Biochemist: What surface does this nanobody cover on its target, the FMN-binding protein from Lachnospiraceae?

Structural biologist: A set of strands, nearby loops and an adjoining helix. All structures and binding effects here are computed predictions, not measurements.

Biochemist: These are the sequences, numbered sequentially rather than by an antibody scheme.

Target: MYQDGEYTAIAVCEPDEDEDFTAYQLSVTVTIENDKIVALSNITGDGDSQNVSYIRRASEGTSKIKGVSAQILETGTLENIDTVSRATCSSKAILEACRNALDAAKVTQ

Starting nanobody: QVQLQESGGGLVQAGGSLRLSCAVSGISVSLLTLYWYRQAPGKQRELVAIITISGITVYADSAKGRFTISRDNTKNTVYLQMDNLKPEDTAVYYCNARDEEDSYWGQGTQVTVSS

This is the structural model for those sequences.
């Protein structure tokens, strides 16, 4: 159960063993209403042009691949989200930032 | 069973420093991504800092340049060093840890910064 609001959270996009890039910070603003994510905004990284391209591919997808943002907004949850090929790390980082935002929003007694 | 216990909070004058500790039991901190969150009265809880399993650290804008997250694997403890504290840093600070399966939370420690 989540408190309604806008939450800005960060995550780290780290390369796996087979990847050749420098880790970077990613930020997302998540809007939560009635226990669902209803908007994602300000999905930004470190300003490097290659990372901007990977983040855009991950969030928006391609003509043939549904992006992470659309998948999340379909159900308003982080369940059953597929990473976007050729932007897998950025896909995972967006999901992790969203999870960190949900953890900030969790209602405790 | 995994448990997290924060300590080190208290009352401090603006401009001062404080170091929070989060003692972890039941699992090695080297296997966890560790987080600090905070919640000020009447405000939403916010993420402040992350240290990844590989040791990479990142910070929310409100904390950059003033806060440092670190860990000591021999003491199985995570720290948040807070310098140049401001009244707006007044909050309950929570330690949070995640492994591949679960998320664990501490009870929180109160930090109060007086002007």
């Amino acid at each position: 159960m989540y408190q309604d609001g806008e939450y800005t959270a960060i995550a780290v996009c780290e390369p796996d063993e087979d990847e050749d890039f420098t880790a970077y910070q990613l930020s997302v603003t998540v809007t939560i209403e009635n226990d669902k994510i209803v908007a994602l905004s300000n999905i930004t990284g470190d300003g490097d042009s290659q990372n901007v391209s990977y983040i855009r591919r991950a969030s928006e997808g391609t003509s043939k691949i549904k992006g992470v943002s659309a998948q999340i907004l379909e159900t308003g949850t982080l369940e059953n989200i597929d990473t976007v090929s050729r932007a897998t790390c950025s896909s995972k980082a967006i999901l992790e930032a969203c999870r960190n935002a949900l953890d900030a929003a969790k209602v405790t007694q | 069973q995994v448990q997290l216990q924060e300590s080190g909070g208290g009352l401090v004058q603006a401009g001062g420093s404080l170091r929070l500790s989060c003692a972890v039991s039941g699992i090695s901190v080297s296997l966890l991504t560790l987080y600090w969150y905070r919640q000020a009265p009447g405000k939403q809880r916010e993420l402040v800092a992350i240290i990844t399993i590989s040791g990479i650290t990142v910070y929310a804008d409100s904390a950059k340049g003033r806060f440092t997250i670190s860990r000591d694997n021999t003491k199985n403890t995570v720290y948040l060093q807070m310098d140049n504290l401001k009244p707006e840093d007044t909050a309950v600070y929570y330690c949070n840890a995640r492994d591949e399966e679960d998320s664990y939370w501490g009870q929180g420690t109160q930090v109060t910064v007086s002007s």

How does the Tyr35Phe, Ile50Gly variant bind compared with the start?

Structural biologist: Far more weakly, by prediction. Tyr35 in CDR1 starts out hydrogen-bonded to target Glu96, and Ile50 in CDR2 rests against target Ile10. The variant removes a hydroxyl and a hydrophobic side chain, but has no reliable pose to show which matters. The start remains the working design.

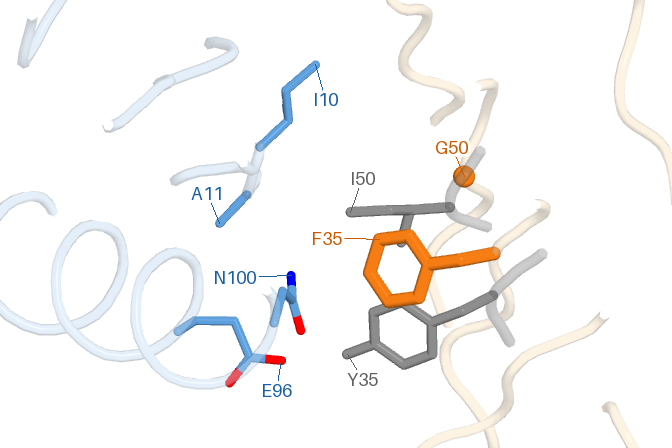
Tyr35Phe and Ile50Gly near target Ile10, Ala11, Glu96 and Asn100, with old side chains gray, new ones orange and target residues blue. Each close-up shows one of several predicted models, with close polar atoms joined by dashes; the text goes by what most predictions agree on, which may be fewer bonds.

Biochemist: Would Ile56Arg with Arg98Lys be a step backward?

Structural biologist: Yes, predicted binding worsens. In CDR2, Arg56 keeps target Glu14 but trades Val12 for Ala23, and binder Tyr59 loses its backbone hydrogen bond to target Gln25. In CDR3, Lys98 retains the salt bridge to target Asp103, and its loop gains hydrogen bonds, so the cost may lie in CDR2. Neither substitution is kept.

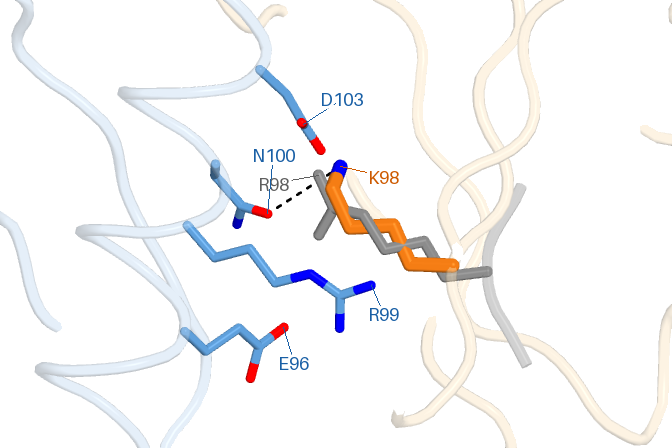
Arg98Lys with target Glu96, Arg99, Asn100 and Asp103.

Biochemist: Can the Tyr35His, Tyr59Ile variant out-bind the working design?

Structural biologist: No, it is predicted to fall short. The shorter His35 hydrogen-bonds to target Asn100 instead of Glu96. Ile59 in CDR2 loses the backbone bond to target Gln25, perhaps because its branching shifts the main chain.

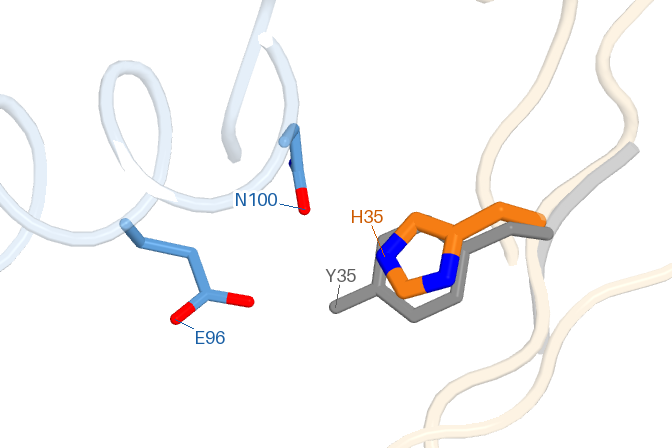
Tyr35His with target Glu96 and Asn100.

Biochemist: Is binding lost with Ile50Trp and Tyr59Pro?

Structural biologist: Yes, the modelled decline is steep, and no pose is trustworthy. Tryptophan may crowd target Ile10, while proline constrains the backbone that bonded to target Gln25. Either could be responsible.

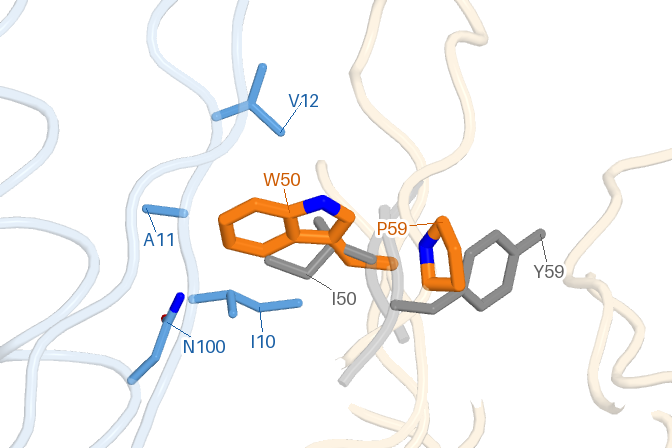
Ile50Trp and Tyr59Pro laid onto the earlier pose, with target Ile10, Ala11, Val12 and Asn100.

Biochemist: How does the Leu31Asp, Thr52Ile variant compare?

Structural biologist: It is predicted to bind more tightly and becomes the working design. Position 31 in CDR1 makes no lasting contact either way. Ile52 in CDR2 still lies against target Val12 and Glu14 but lacks threonine's hydrogen bond to Glu14, and binder Ile56 slips off that glutamate. These contacts don't explain the gain.

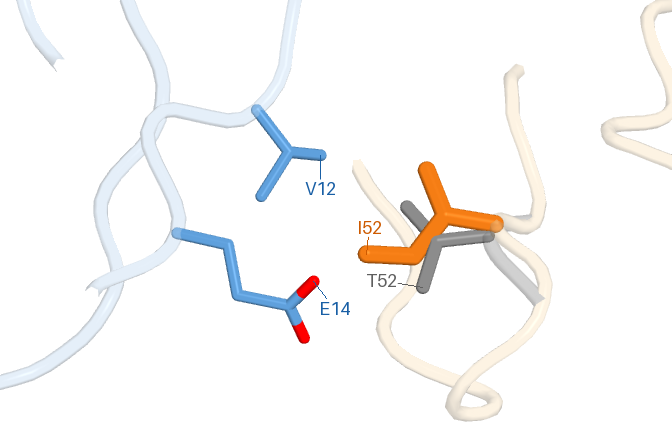
Thr52Ile with target Val12 and Glu14.

Biochemist: Would Arg98Lys with Ser103Thr set the binder back?

Structural biologist: No, it is a predicted step forward, and both are kept. Lys98 gives up a salt bridge to target Glu96 but holds Asn100 and Asp103, and may ease repulsion from target Arg99. Binder Ser103 only grazed target Asp103, whereas Thr103 hydrogen-bonds to Arg99, as the backbone of binder Asp99 now does. CDR3 seems better seated, though the credit can't be divided.

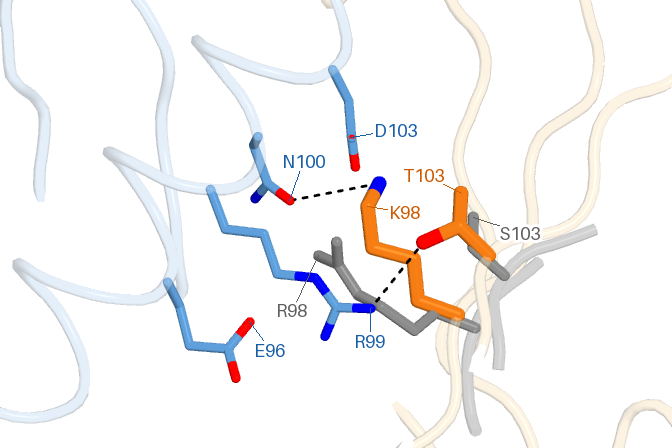
Arg98Lys and Ser103Thr with target Glu96, Arg99, Asn100 and Asp103.

Biochemist: Can Ile52Thr with Val58Ala beat the working design?

Structural biologist: Yes, in the prediction, and both carry forward. The restored Thr52 regains its hydrogen bond to target Glu14. Ala58 in CDR2 drops valine's contacts with target Ile10 and Val12, keeping Gln25, while binder Ile50 now reaches target Ala11. The smaller residue may let CDR2 settle closer.

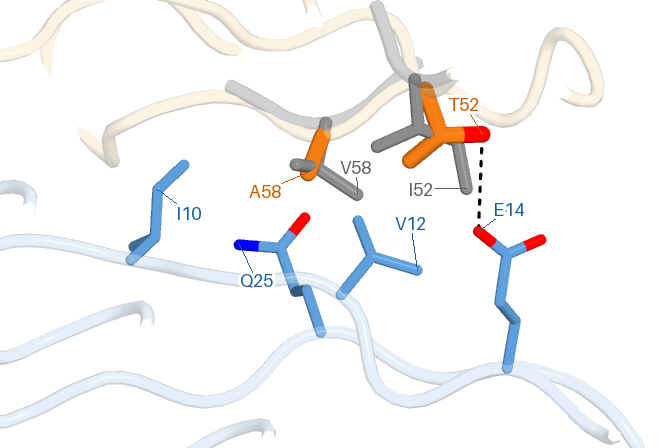
Val58Ala and Ile52Thr with target Ile10, Val12, Glu14 and Gln25.

Biochemist: Do Tyr35Asn and Asp99Glu cost binding?

Structural biologist: No, predicted binding is about preserved, so the working design stands. Asn35 loses the tyrosine's contacts, which are now with target Asn100, but binder Lys98 packs there and may compensate. Glu99 in CDR3 keeps the bond to target Arg99, which uses the binder's backbone.

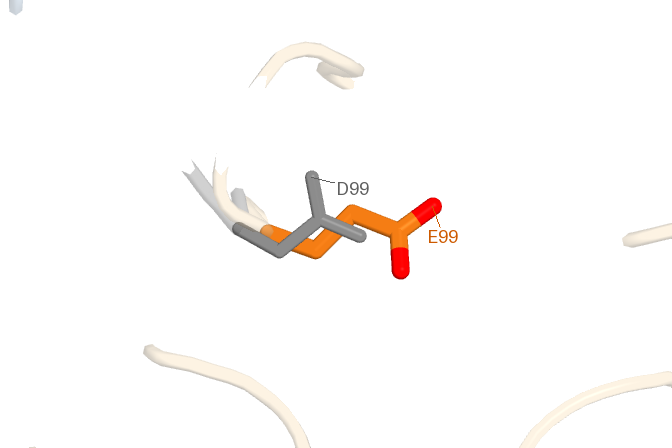
Asp99Glu, with no target residue close enough to be drawn.

Biochemist: How does the Ser54Tyr, Thr103Tyr variant bind by comparison?

Structural biologist: More weakly, the model says. Tyr54 in CDR2 leans on target Glu14 without serine's hydrogen bond, and Tyr103 leaves target Arg99 for Lys106. Packing by two bulky rings apparently fails to replace the lost polar contacts.

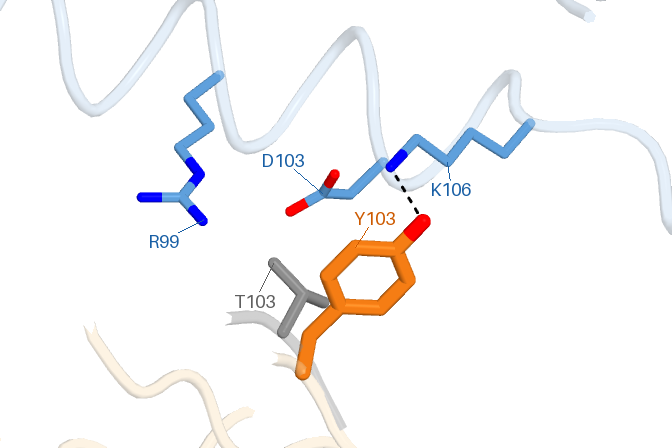
Thr103Tyr with target Arg99, Asp103 and Lys106.

Biochemist: Would Ser54Lys with Thr103Gln be a step backward?

Structural biologist: More like standing still, by prediction, so neither is adopted. Lys54 moves its hydrogen bond from target Glu14 to the backbone of Pro15, and Gln103 switches from target Arg99 to Asp103. Unlike the tyrosines, both find new partners, which may explain the tolerance.

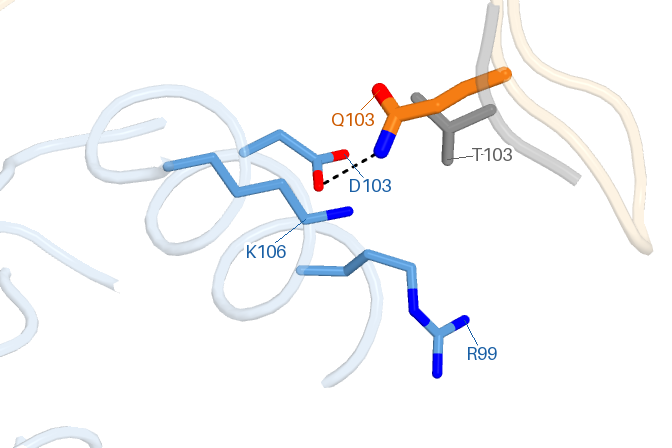
Thr103Gln with target Arg99, Asp103 and Lys106.

Biochemist: Can the Tyr35Met, Ile56Leu variant out-bind the working design?

Structural biologist: No, the prediction is roughly a tie. Met35 touches target Asn100 without the hydrogen bond, and Leu56 covers target Val12 and Glu14 but not Ala23. Similar hydrophobic cover seems sufficient.

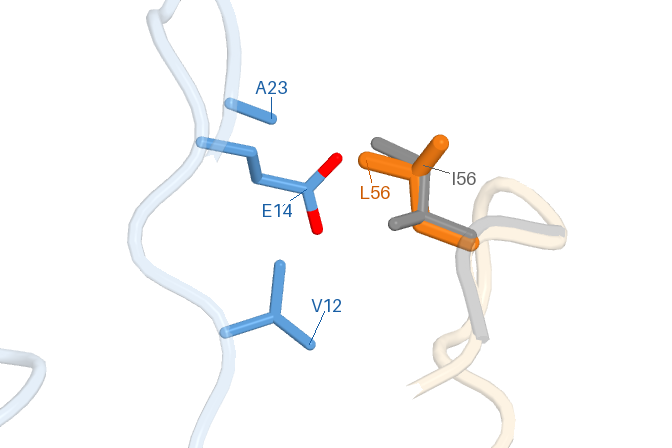
Ile56Leu with target Val12, Glu14 and Ala23.

Biochemist: Is binding lost with Tyr35Pro and Asp99Met?

Structural biologist: Yes, computed binding declines. Pro35 loses target Asn100, but so did asparagine without harm, and Met99 keeps the backbone bond to target Arg99. Proline may distort the binder's strand, or the missing negative charge may matter near that arginine. Binder Lys98 also packs less against target Asp103.

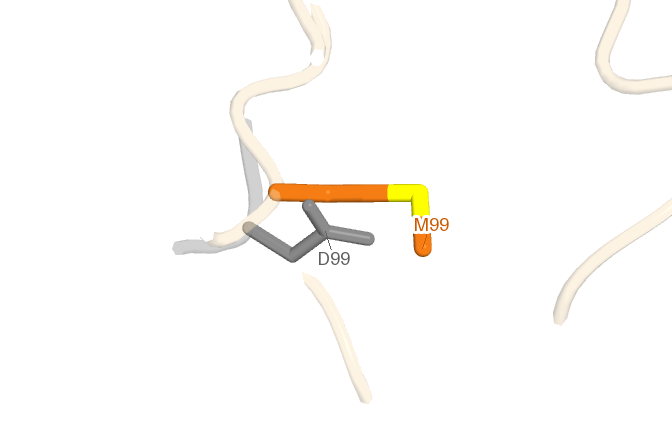
Asp99Met, with no target residue near enough to be drawn.

Biochemist: How does the Ile50Leu, Tyr59His variant compare?

Structural biologist: It is expected to bind much as the working design does, and isn't adopted. Leu50 keeps target Ile10 while losing Ala11, and His59 preserves the backbone bond to target Gln25. Both substitutions roughly conserve shape, which probably helps.

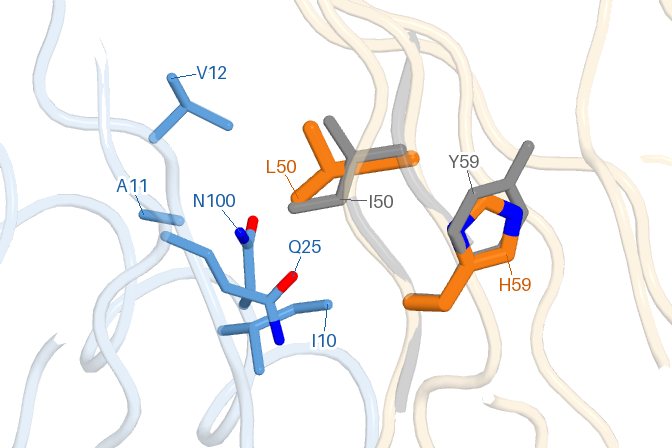
Ile50Leu and Tyr59His with target Ile10, Ala11, Val12, Gln25 and Asn100.

Biochemist: Would Ile56Phe with Lys98Tyr be a step backward?

Structural biologist: Yes, predicted binding worsens sharply. Phe56 exchanges target Glu14 for Tyr24. Tyr98 still touches target Arg99 but loses the Asp103 salt bridge and Asn100 hydrogen bond, and binder Gln44 and Asp99 lose hydrogen bonds too. I suspect the missing charge, though it isn't tested alone.

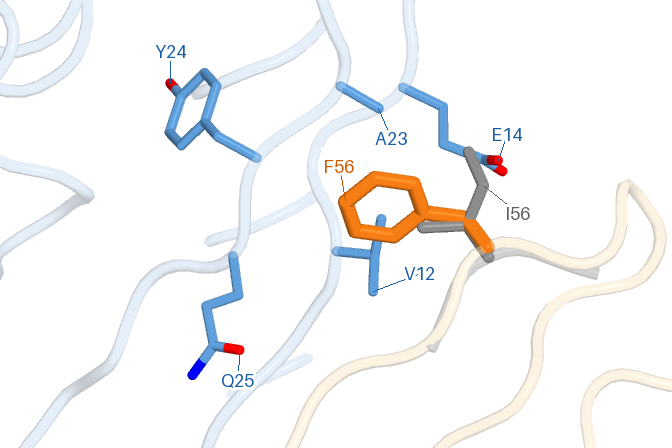
Ile56Phe with target Val12, Glu14, Ala23, Tyr24 and Gln25.

Biochemist: Can Ile56Ser with Asp102Ile beat the working design?

Structural biologist: No, they come out about level in the prediction. Ser56 gives up target Val12 and Ala23 but hydrogen-bonds to Glu14, perhaps an even trade. Ile102 in CDR3 loses the aspartate's backbone bond to target Arg99, with little apparent cost.

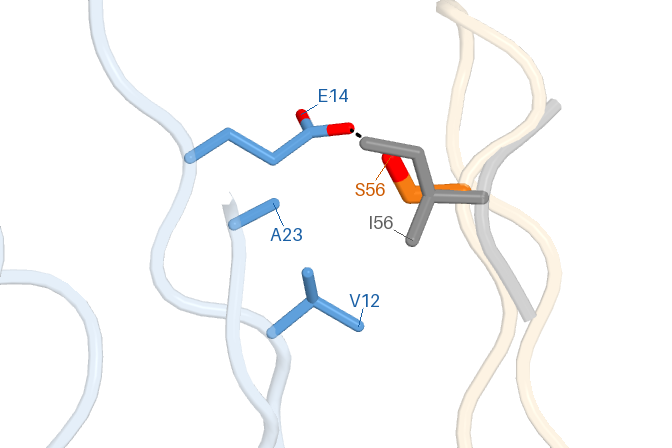
Ile56Ser with target Val12, Glu14 and Ala23.

Biochemist: Is binding lost with Ser54Arg and Glu100Ile?

Structural biologist: No, modelled binding holds about steady. Like lysine, Arg54 bonds to the backbone of target Pro15 instead of Glu14. Binder position 100 in CDR3 only brushes target Arg99 with either side chain.

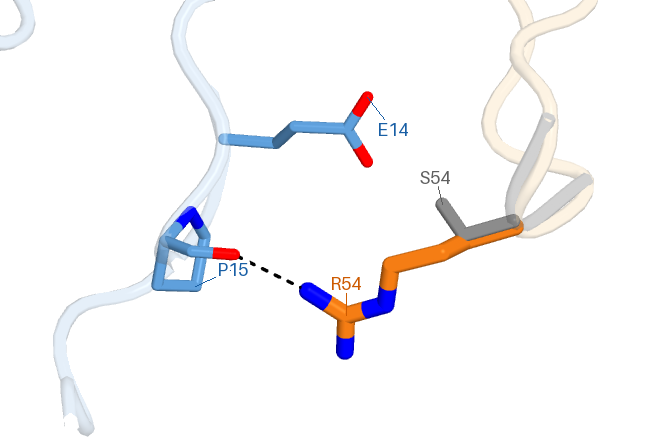
Ser54Arg with target Glu14 and Pro15.

Biochemist: Which design comes out best overall?

Structural biologist: The working design, carrying Leu31Asp, Val58Ala, Arg98Lys and Ser103Thr, with Thr52 restored. Its modelled interface is confident, and its predicted binding is far better than the start's.

Final nanobody: QVQLQESGGGLVQAGGSLRLSCAVSGISVSDLTLYWYRQAPGKQRELVAIITISGITAYADSAKGRFTISRDNTKNTVYLQMDNLKPEDTAVYYCNAKDEEDTYWGQGTQVTVSS

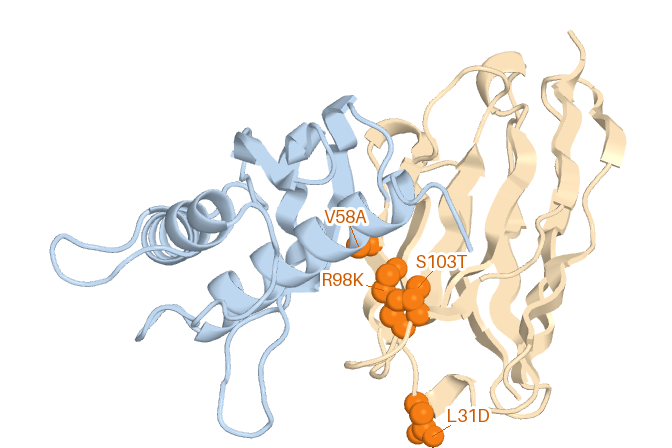
The whole final complex, with the target pale blue, the binder pale orange and side chains that differ from the start as orange spheres.

Biochemist: So what does this target want from a binder?

Structural biologist: On the helix, the predictions favor a positive side chain at binder position 98, here lysine, reaching target Asp103 and Asn100. They also favor a hydrogen-bonding threonine or glutamine at binder 103, and CDR3 backbone bonds to target Arg99. Framework residues Tyr37, Gln44, Arg45, Leu47 and Trp105 contribute contacts but are never varied.

Along the strands, they favor isoleucine or leucine at binder 50 against target Ile10, alanine at 58, and a backbone at 59 that bonds to target Gln25. Near target Glu14 and Pro15, threonine fits at binder 52, serine, lysine or arginine at 54, and isoleucine, leucine or serine at 56.

They disfavor variants with proline at binder 35 or 59, glycine or tryptophan at 50, arginine at 56, or aromatic rings at 54, 56, 98 or 103. Since every substitution comes paired with another, these preferences remain inferences.